The binder covers a mostly helical surface of carboxymuconolactone decarboxylase, with lysines and arginines on one side, a cluster of glutamates on the other and a few hydrophobic side chains between them. It is an antibody Fv. All structures and binding outcomes here are computed predictions, not measurements.

Target sequence: MGSLFDKDPELKRLYDKGLEVRKKVMGKEYVERSLSQATDFNRELQEMVTIFAWGLIWTREDIIPRKIKSLINIGILSALNRQNELKLHIKGAIRNGCTEEEIKEVLLQVGVYCGLPAAMESFRIAQEAIKELEDEEKSEKHKDN

Starting design: VH: EVQLVQSGAEVKKPGASVKVSCKASGYDFTFFKLYWVRQAPGQGLEWIGEILPGDGDANFNEKFKSRATLTVDTSTSTAYLELSSLRSEDTAVYYCARRWRFKYWGQGTLVTVSS VL: DIQMTQSPSSLSASVGDRVTITCKASQNVFLHLAWFQQKPGKAPKGLIYSARKLQSGVPSRFSGSGSGTDFTLTISSLQPEDFATYYCQQSFSDRLTFGQGTKVEIK

The two are predicted to dock like this:
């Protein structure tokens, strides 16, 4: 039904740029699945996410590289208690070369500045993300059989 | 179990090109970066570059940037290093390795460049 | 490029000895340091990642320490299978670099 491109077709260029970066950070399969699940109700919001977060901000890599943007986002998402997005961005950070120690340091800092309960929950989510990545190694072997 | 299996040894003349393959199994090939390293006879390890499969993002050691190409085929879970304008000093064993936790390496591919 | 300098370049030791290998970075690499073992004719094998974390399946006699520019790999009690060449590698910059290697030989 409605799309931002119906009223503002020029936004398509930023959308295409944002989609490219989003796939690089979060993984192509996840992004394609998320987009395939868009409905008439949420399509414009999904387009806004891709345009503004990914097209406008994540493409600005000259000063703050992609790795560092991931660590900043982990801090923000942890502090705001956005558990589902936090898990996805922890996996994205690892995908893009962040270490588990760097992620831990960010979450420790969240605990000091934003409250220890937020950090405790975020540590649980980080451990789940890492375990899920480890389990995917085992699952890929069994899946091939 | 994660495995990285590389193509066999190659013998090339100076000026030729070589393409070494690295087939990955046991994990989501498109999720983790792979990198390439070489080792000349009796020498240490030298990083060539890396690629994030699926996206095609590659990053190179400047020394190799003009001669090296990193590609992937996601349908076969295979990464490729192509090195052109070969010289005798390119004689080395070439390795692929997975970046996360630096655990998994291919068995190596000997490339010999001689006239 | 960040230069990684290992010392010593080689050493001789007996089974049971404590062996210490150092790696010095030309600039701060924080904890982005890995250690590898390589035997003749074989691919490198990961031992330590993130400067101090023991890789799965690696014996506990191996340990890593340090941060910043000065790093140490320690083998607490050298075993016959530990005679090999050891490399450090930094991954802080977008251009990974290796130390020149340290060969550990039987005395």

Numbering is sequential along each chain and follows no antibody scheme. Binder residues are marked heavy or light, and all others belong to the target. Each mutant is made from the best design so far and compared with it.

Predicted affinity following heavy F31M turns out about unchanged. In CDR-H1, the phenylalanine rests against target K91, R95 and L133 and has a backbone hydrogen bond with R95. Methionine keeps K91 and L133, while heavy P53 picks up a backbone hydrogen bond with R95. A long, flexible hydrophobic side chain apparently can stand in for the ring, but the starting design stays.

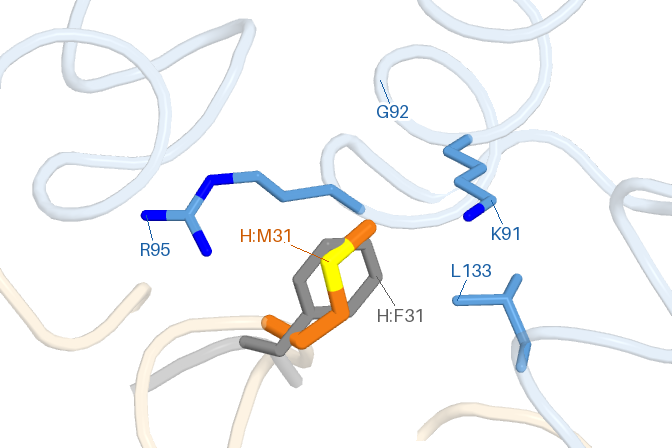
Heavy F31M, with the old side chain in gray, the new one in orange and target K91, G92, R95 and L133 in blue. In every panel, a dashed line is a polar contact in that particular model; the discussion ignores those that don't recur across predictions.

With light H32A in place, the target is predicted to be engaged about as well as before. The CDR-L1 histidine touches and hydrogen-bonds to target E102. Alanine has no lasting contact, though heavy W100 now meets target E134. The histidine's bond seems dispensable, and the substitution is not kept.

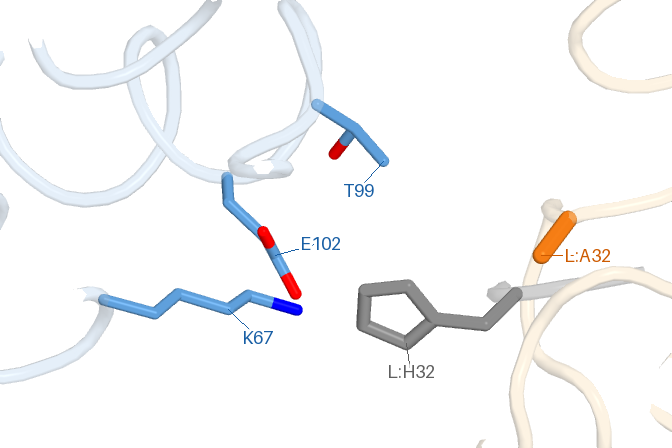
Light H32A beside target K67, T99 and E102.

Heavy D55W with heavy R101K would, on this prediction, make binding weaker. The CDR-H2 aspartate lies against target K24 and pairs with R95, while the CDR-H3 arginine pairs with target E100 and E134. The mutant cannot be placed reliably, so its contacts are unknown. Disturbed salt bridges are a plausible cause, and both substitutions are dropped.

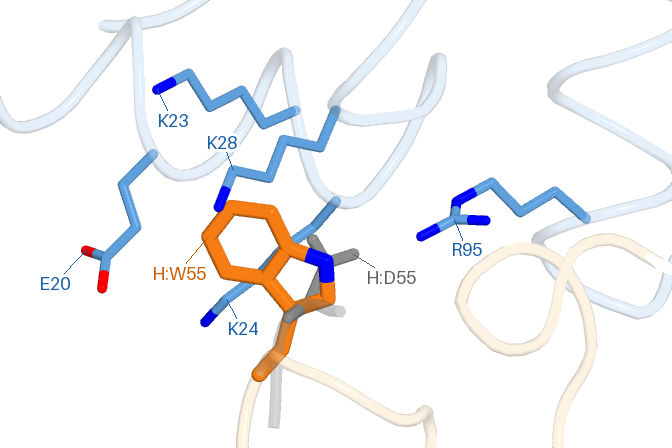
Heavy D55W among target E20, K23, K24, K28 and R95.

The complex bearing heavy D57Q and light K53L is predicted to be looser. Heavy D57 forms salt bridges with target K24 and R66, and light K53, in CDR-L2, with target E101. Each substitution removes a charge that complements the target, which may explain the loss, but the modelled pose is too uncertain to tell. Neither is kept.

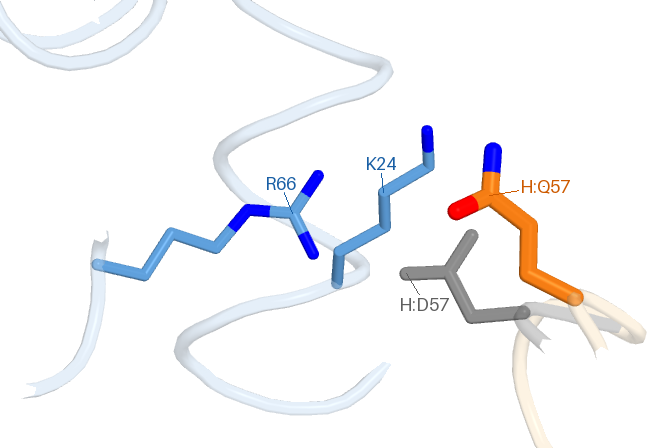
Heavy D57Q near target K24 and R66.

Following heavy D28R and light H32N, computed affinity increases. The CDR-H1 aspartate sits close to the like charge of target E29, whereas arginine forms a salt bridge with E136 and lies against D144. Light N32 gives up the bond to target E102 and only grazes T99, and light S50 stops packing against E101. Trading repulsion for attraction is the likelier source of the gain, though it is not tested alone. Both substitutions carry forward.

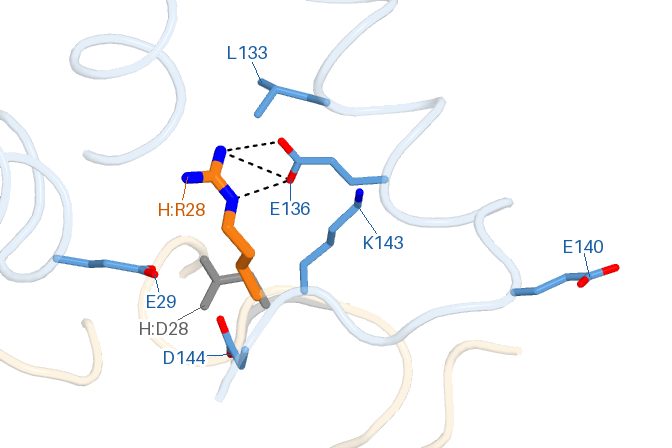
Heavy D28R with target E29, E136 and D144 among the surrounding residues.

In the mutant with heavy G54D and light L31H, modelled recognition of the target is better. The CDR-H2 glycine has no stable contact, but aspartate settles against target K28, hydrogen-bonds to its backbone and pairs with R95. In CDR-L1, leucine only brushes target E101, while histidine hydrogen-bonds to T99 and lies against T99, E101 and E102. Together these additions seem to outweigh the lost salt bridge between heavy D57 and target R66. Both are kept.

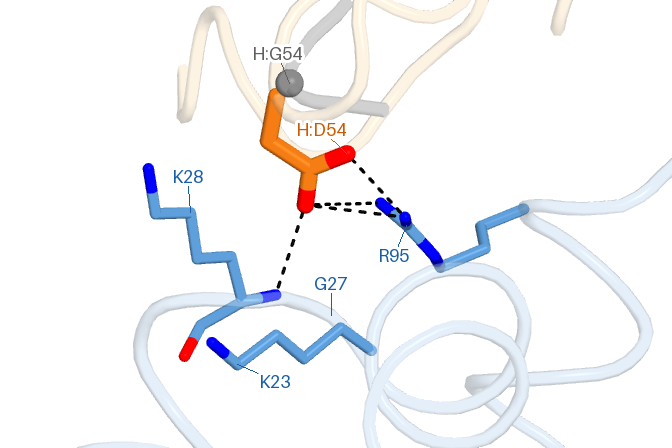
Heavy G54D beside target K23, G27, K28 and R95.

Predicted affinity following heavy F31L and light K53R turns out far lower. Arginine preserves the lysine's packing and salt bridge with target E101. Leucine touches target L133 and E136 but lets go of K91 and R95. Elsewhere, heavy R28 loses its packing against E136 and heavy W100 gains contact with E134. Suspicion falls on the shorter, branched leucine, which misses K91 where methionine reaches it, though the pair leaves this unproven. Neither is retained.

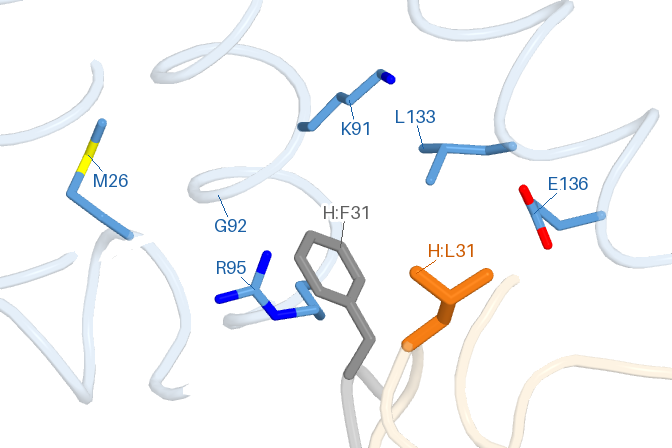
Heavy F31L with target K91, R95, L133 and E136.

With heavy D55T in place, the target is predicted to be engaged better. In the best design so far, heavy D54 pairs with target R95, and heavy D55 merely rests against K24. Threonine contacts both K23 and K24. It may suit the hydrocarbon stems of these lysines while easing the crowding of negative charge in CDR-H2. The substitution carries forward.

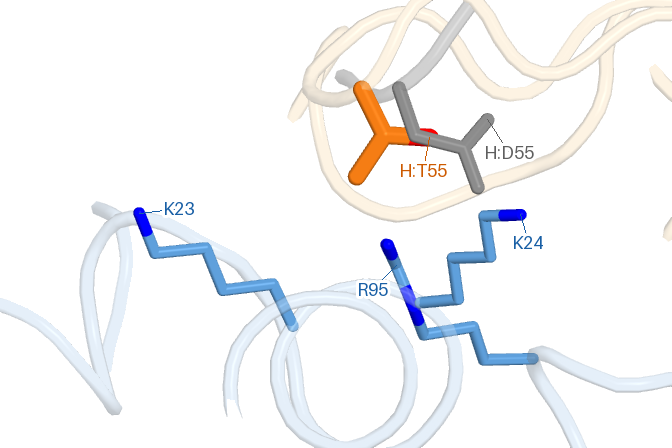
Heavy D55T near target K23, K24 and R95.

On this prediction, light K53N would leave binding about the same. Asparagine replaces the lysine's packing and salt bridge at target E101 with a hydrogen bond. A neutral polar partner therefore seems sufficient for this glutamate. With nothing gained, the lysine stays.

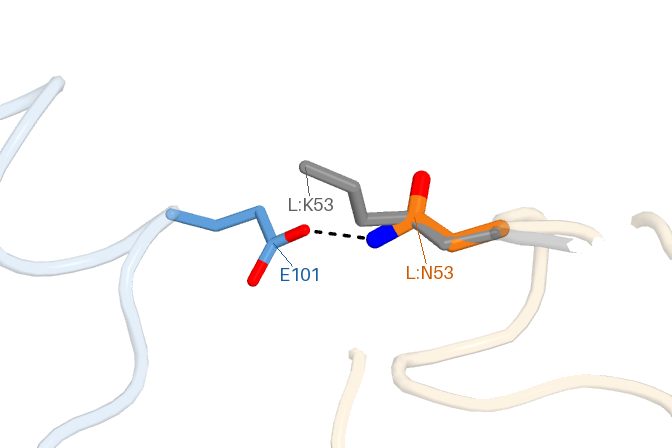
Light K53N beside target E101.

The complex bearing heavy T30K and heavy R101Y is expected to be far looser. Heavy T30 has a backbone hydrogen bond with target R95, whereas lysine only skims E29 and R95. Tyrosine hydrogen-bonds to target E100 but cannot reproduce the arginine's salt bridges with E100 and E134. Either loss could matter, as could the added positive charge near R95. Both substitutions are discarded.

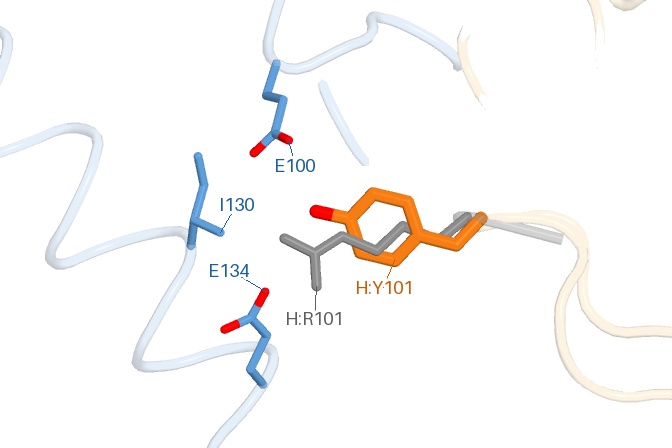
Heavy R101Y with target E100, I130 and E134.

Following heavy F31T, computed affinity decreases. Threonine keeps the backbone hydrogen bond with target R95 and bonds to E136, but the packing against K91, R95 and L133 disappears. Given that methionine is tolerated, the position appears to need hydrophobic reach that a small polar side chain cannot supply. Phenylalanine stays.

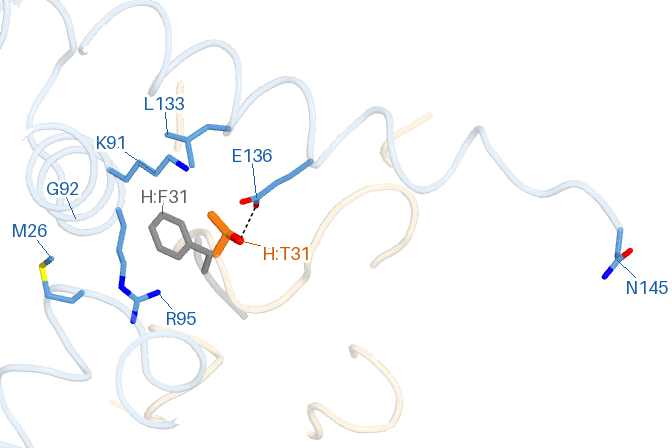
Heavy F31T among target K91, R95, L133 and E136.

In the mutant with heavy R28G and heavy D54E, modelled recognition is far poorer. Glycine gives up the arginine's salt bridge and packing at target E136, leaving only glancing contact with E136 and E140. Glutamate retains the aspartate's interactions and adds target G27 and the backbone of E29, although heavy L52 comes away from K24. The missing arginine is a plausible cause, but the longer acid may also displace CDR-H2. Neither is kept.

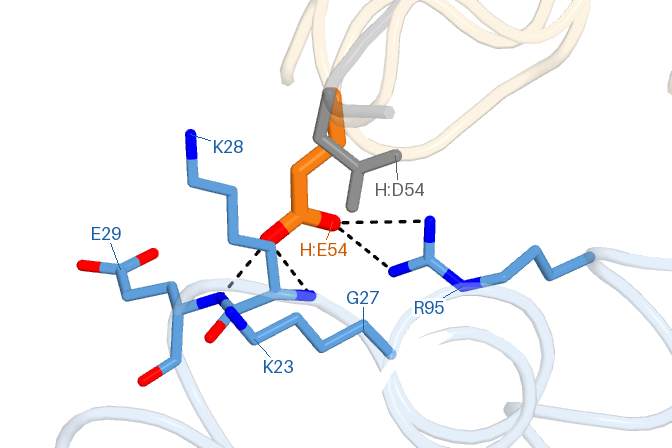
Heavy D54E beside target G27, K28, E29 and R95.

Predicted affinity following heavy K33W and heavy D57E turns out higher. The CDR-H1 lysine hardly reaches target R95 and N96, whereas tryptophan hydrogen-bonds to the R95 backbone and removes a positive charge near that arginine. Glutamate still lies against target K24, but its salt bridge is with R66 instead, perhaps owing to its extra length. Their shares of the gain cannot be separated, and both carry forward.

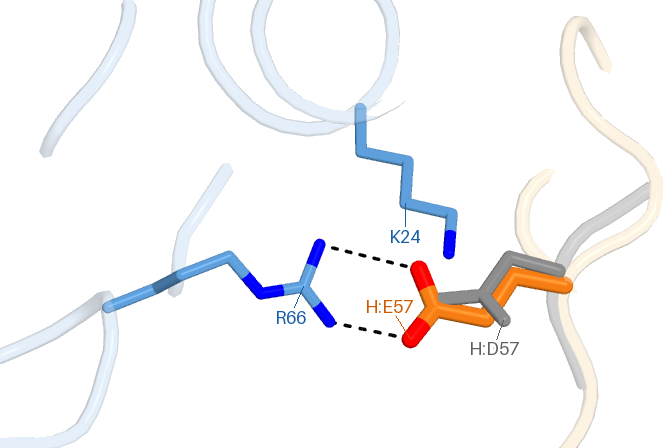
Heavy D57E with target K24 and R66.

With heavy R101T and heavy Y104L in place, the target is predicted to be engaged less well. Neither new CDR-H3 side chain holds a contact, so the arginine's salt bridges with target E100 and E134 and the tyrosine's hydrogen bond to E137 are gone. Heavy W100 also loses its bond to E100, and heavy R28 its packing against E136. New contact between heavy Y27 and target E137 seems too little to compensate, and the pair is dropped.

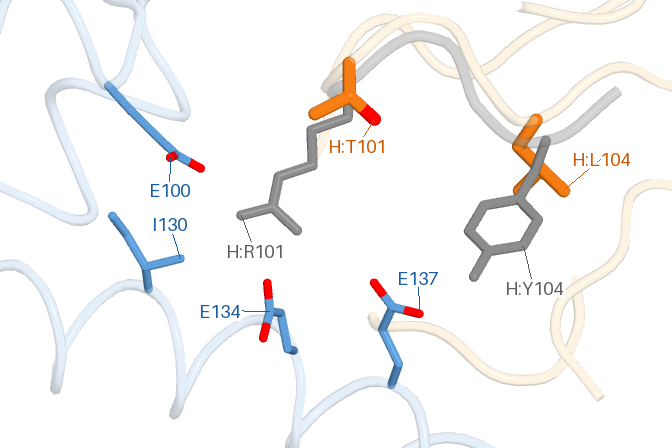
Heavy R101T and heavy Y104L near target E100, I130, E134 and E137.

Heavy L52N would, on this prediction, make binding much weaker. The CDR-H2 leucine lies against target K24 and R95, while asparagine scarcely meets K24. The effect spreads to CDR-H1: heavy F31 loses its packing against K91, R95 and L133 and moves onto E136, heavy R28 forms a backbone hydrogen bond with E136, and heavy Y27 touches E137. Leucine probably helps seat both loops around target R95, and it is retained.

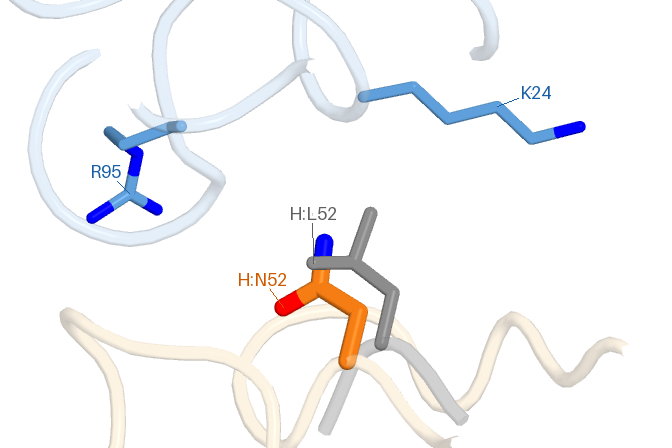
Heavy L52N beside target K24 and R95.

The best design overall carries heavy D28R, K33W, G54D, D55T and D57E, with light L31H and H32N. It is predicted to bind far better than the starting design, and its interface is modelled with confidence.

Final design: VH: EVQLVQSGAEVKKPGASVKVSCKASGYRFTFFWLYWVRQAPGQGLEWIGEILPDTGEANFNEKFKSRATLTVDTSTSTAYLELSSLRSEDTAVYYCARRWRFKYWGQGTLVTVSS VL: DIQMTQSPSSLSASVGDRVTITCKASQNVFHNLAWFQQKPGKAPKGLIYSARKLQSGVPSRFSGSGSGTDFTLTISSLQPEDFATYYCQQSFSDRLTFGQGTKVEIK

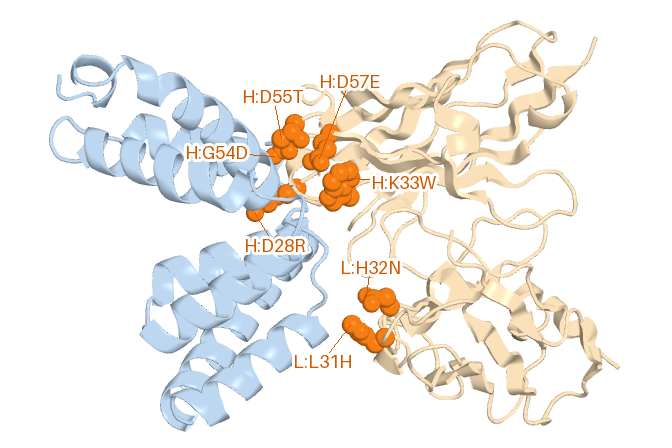
The whole final complex, with the target in pale blue, the binder in pale orange and side chains that differ from the start as orange spheres.

The predictions favor a hydrophobic center flanked by complementary charges. The clearest evidence, from single substitutions, supports leucine at heavy 52 against target K24 and R95, phenylalanine or methionine at heavy 31 spanning K91 and L133, and threonine over aspartate at heavy 55 once heavy D54 pairs with R95.

Paired substitutions suggest the rest. The target's basic side suits aspartate at heavy 54 and glutamate at heavy 57, with tryptophan at heavy 33 bonding to the R95 backbone. Its acidic side, at E100, E134, E136 and E137, suits arginines at heavy 28 and 101 and tyrosine at heavy 104. Heavy R98 and W100 also contact this side but are never varied. On the light chain, histidine at 31 fits against target T99, while alanine at light 32 or asparagine at light 53 is tolerated.

The predictions argue against small polar side chains at heavy 31 and 52 and, less directly, against leucine at heavy 31 or removing the charges at heavy 28, 57 and 101.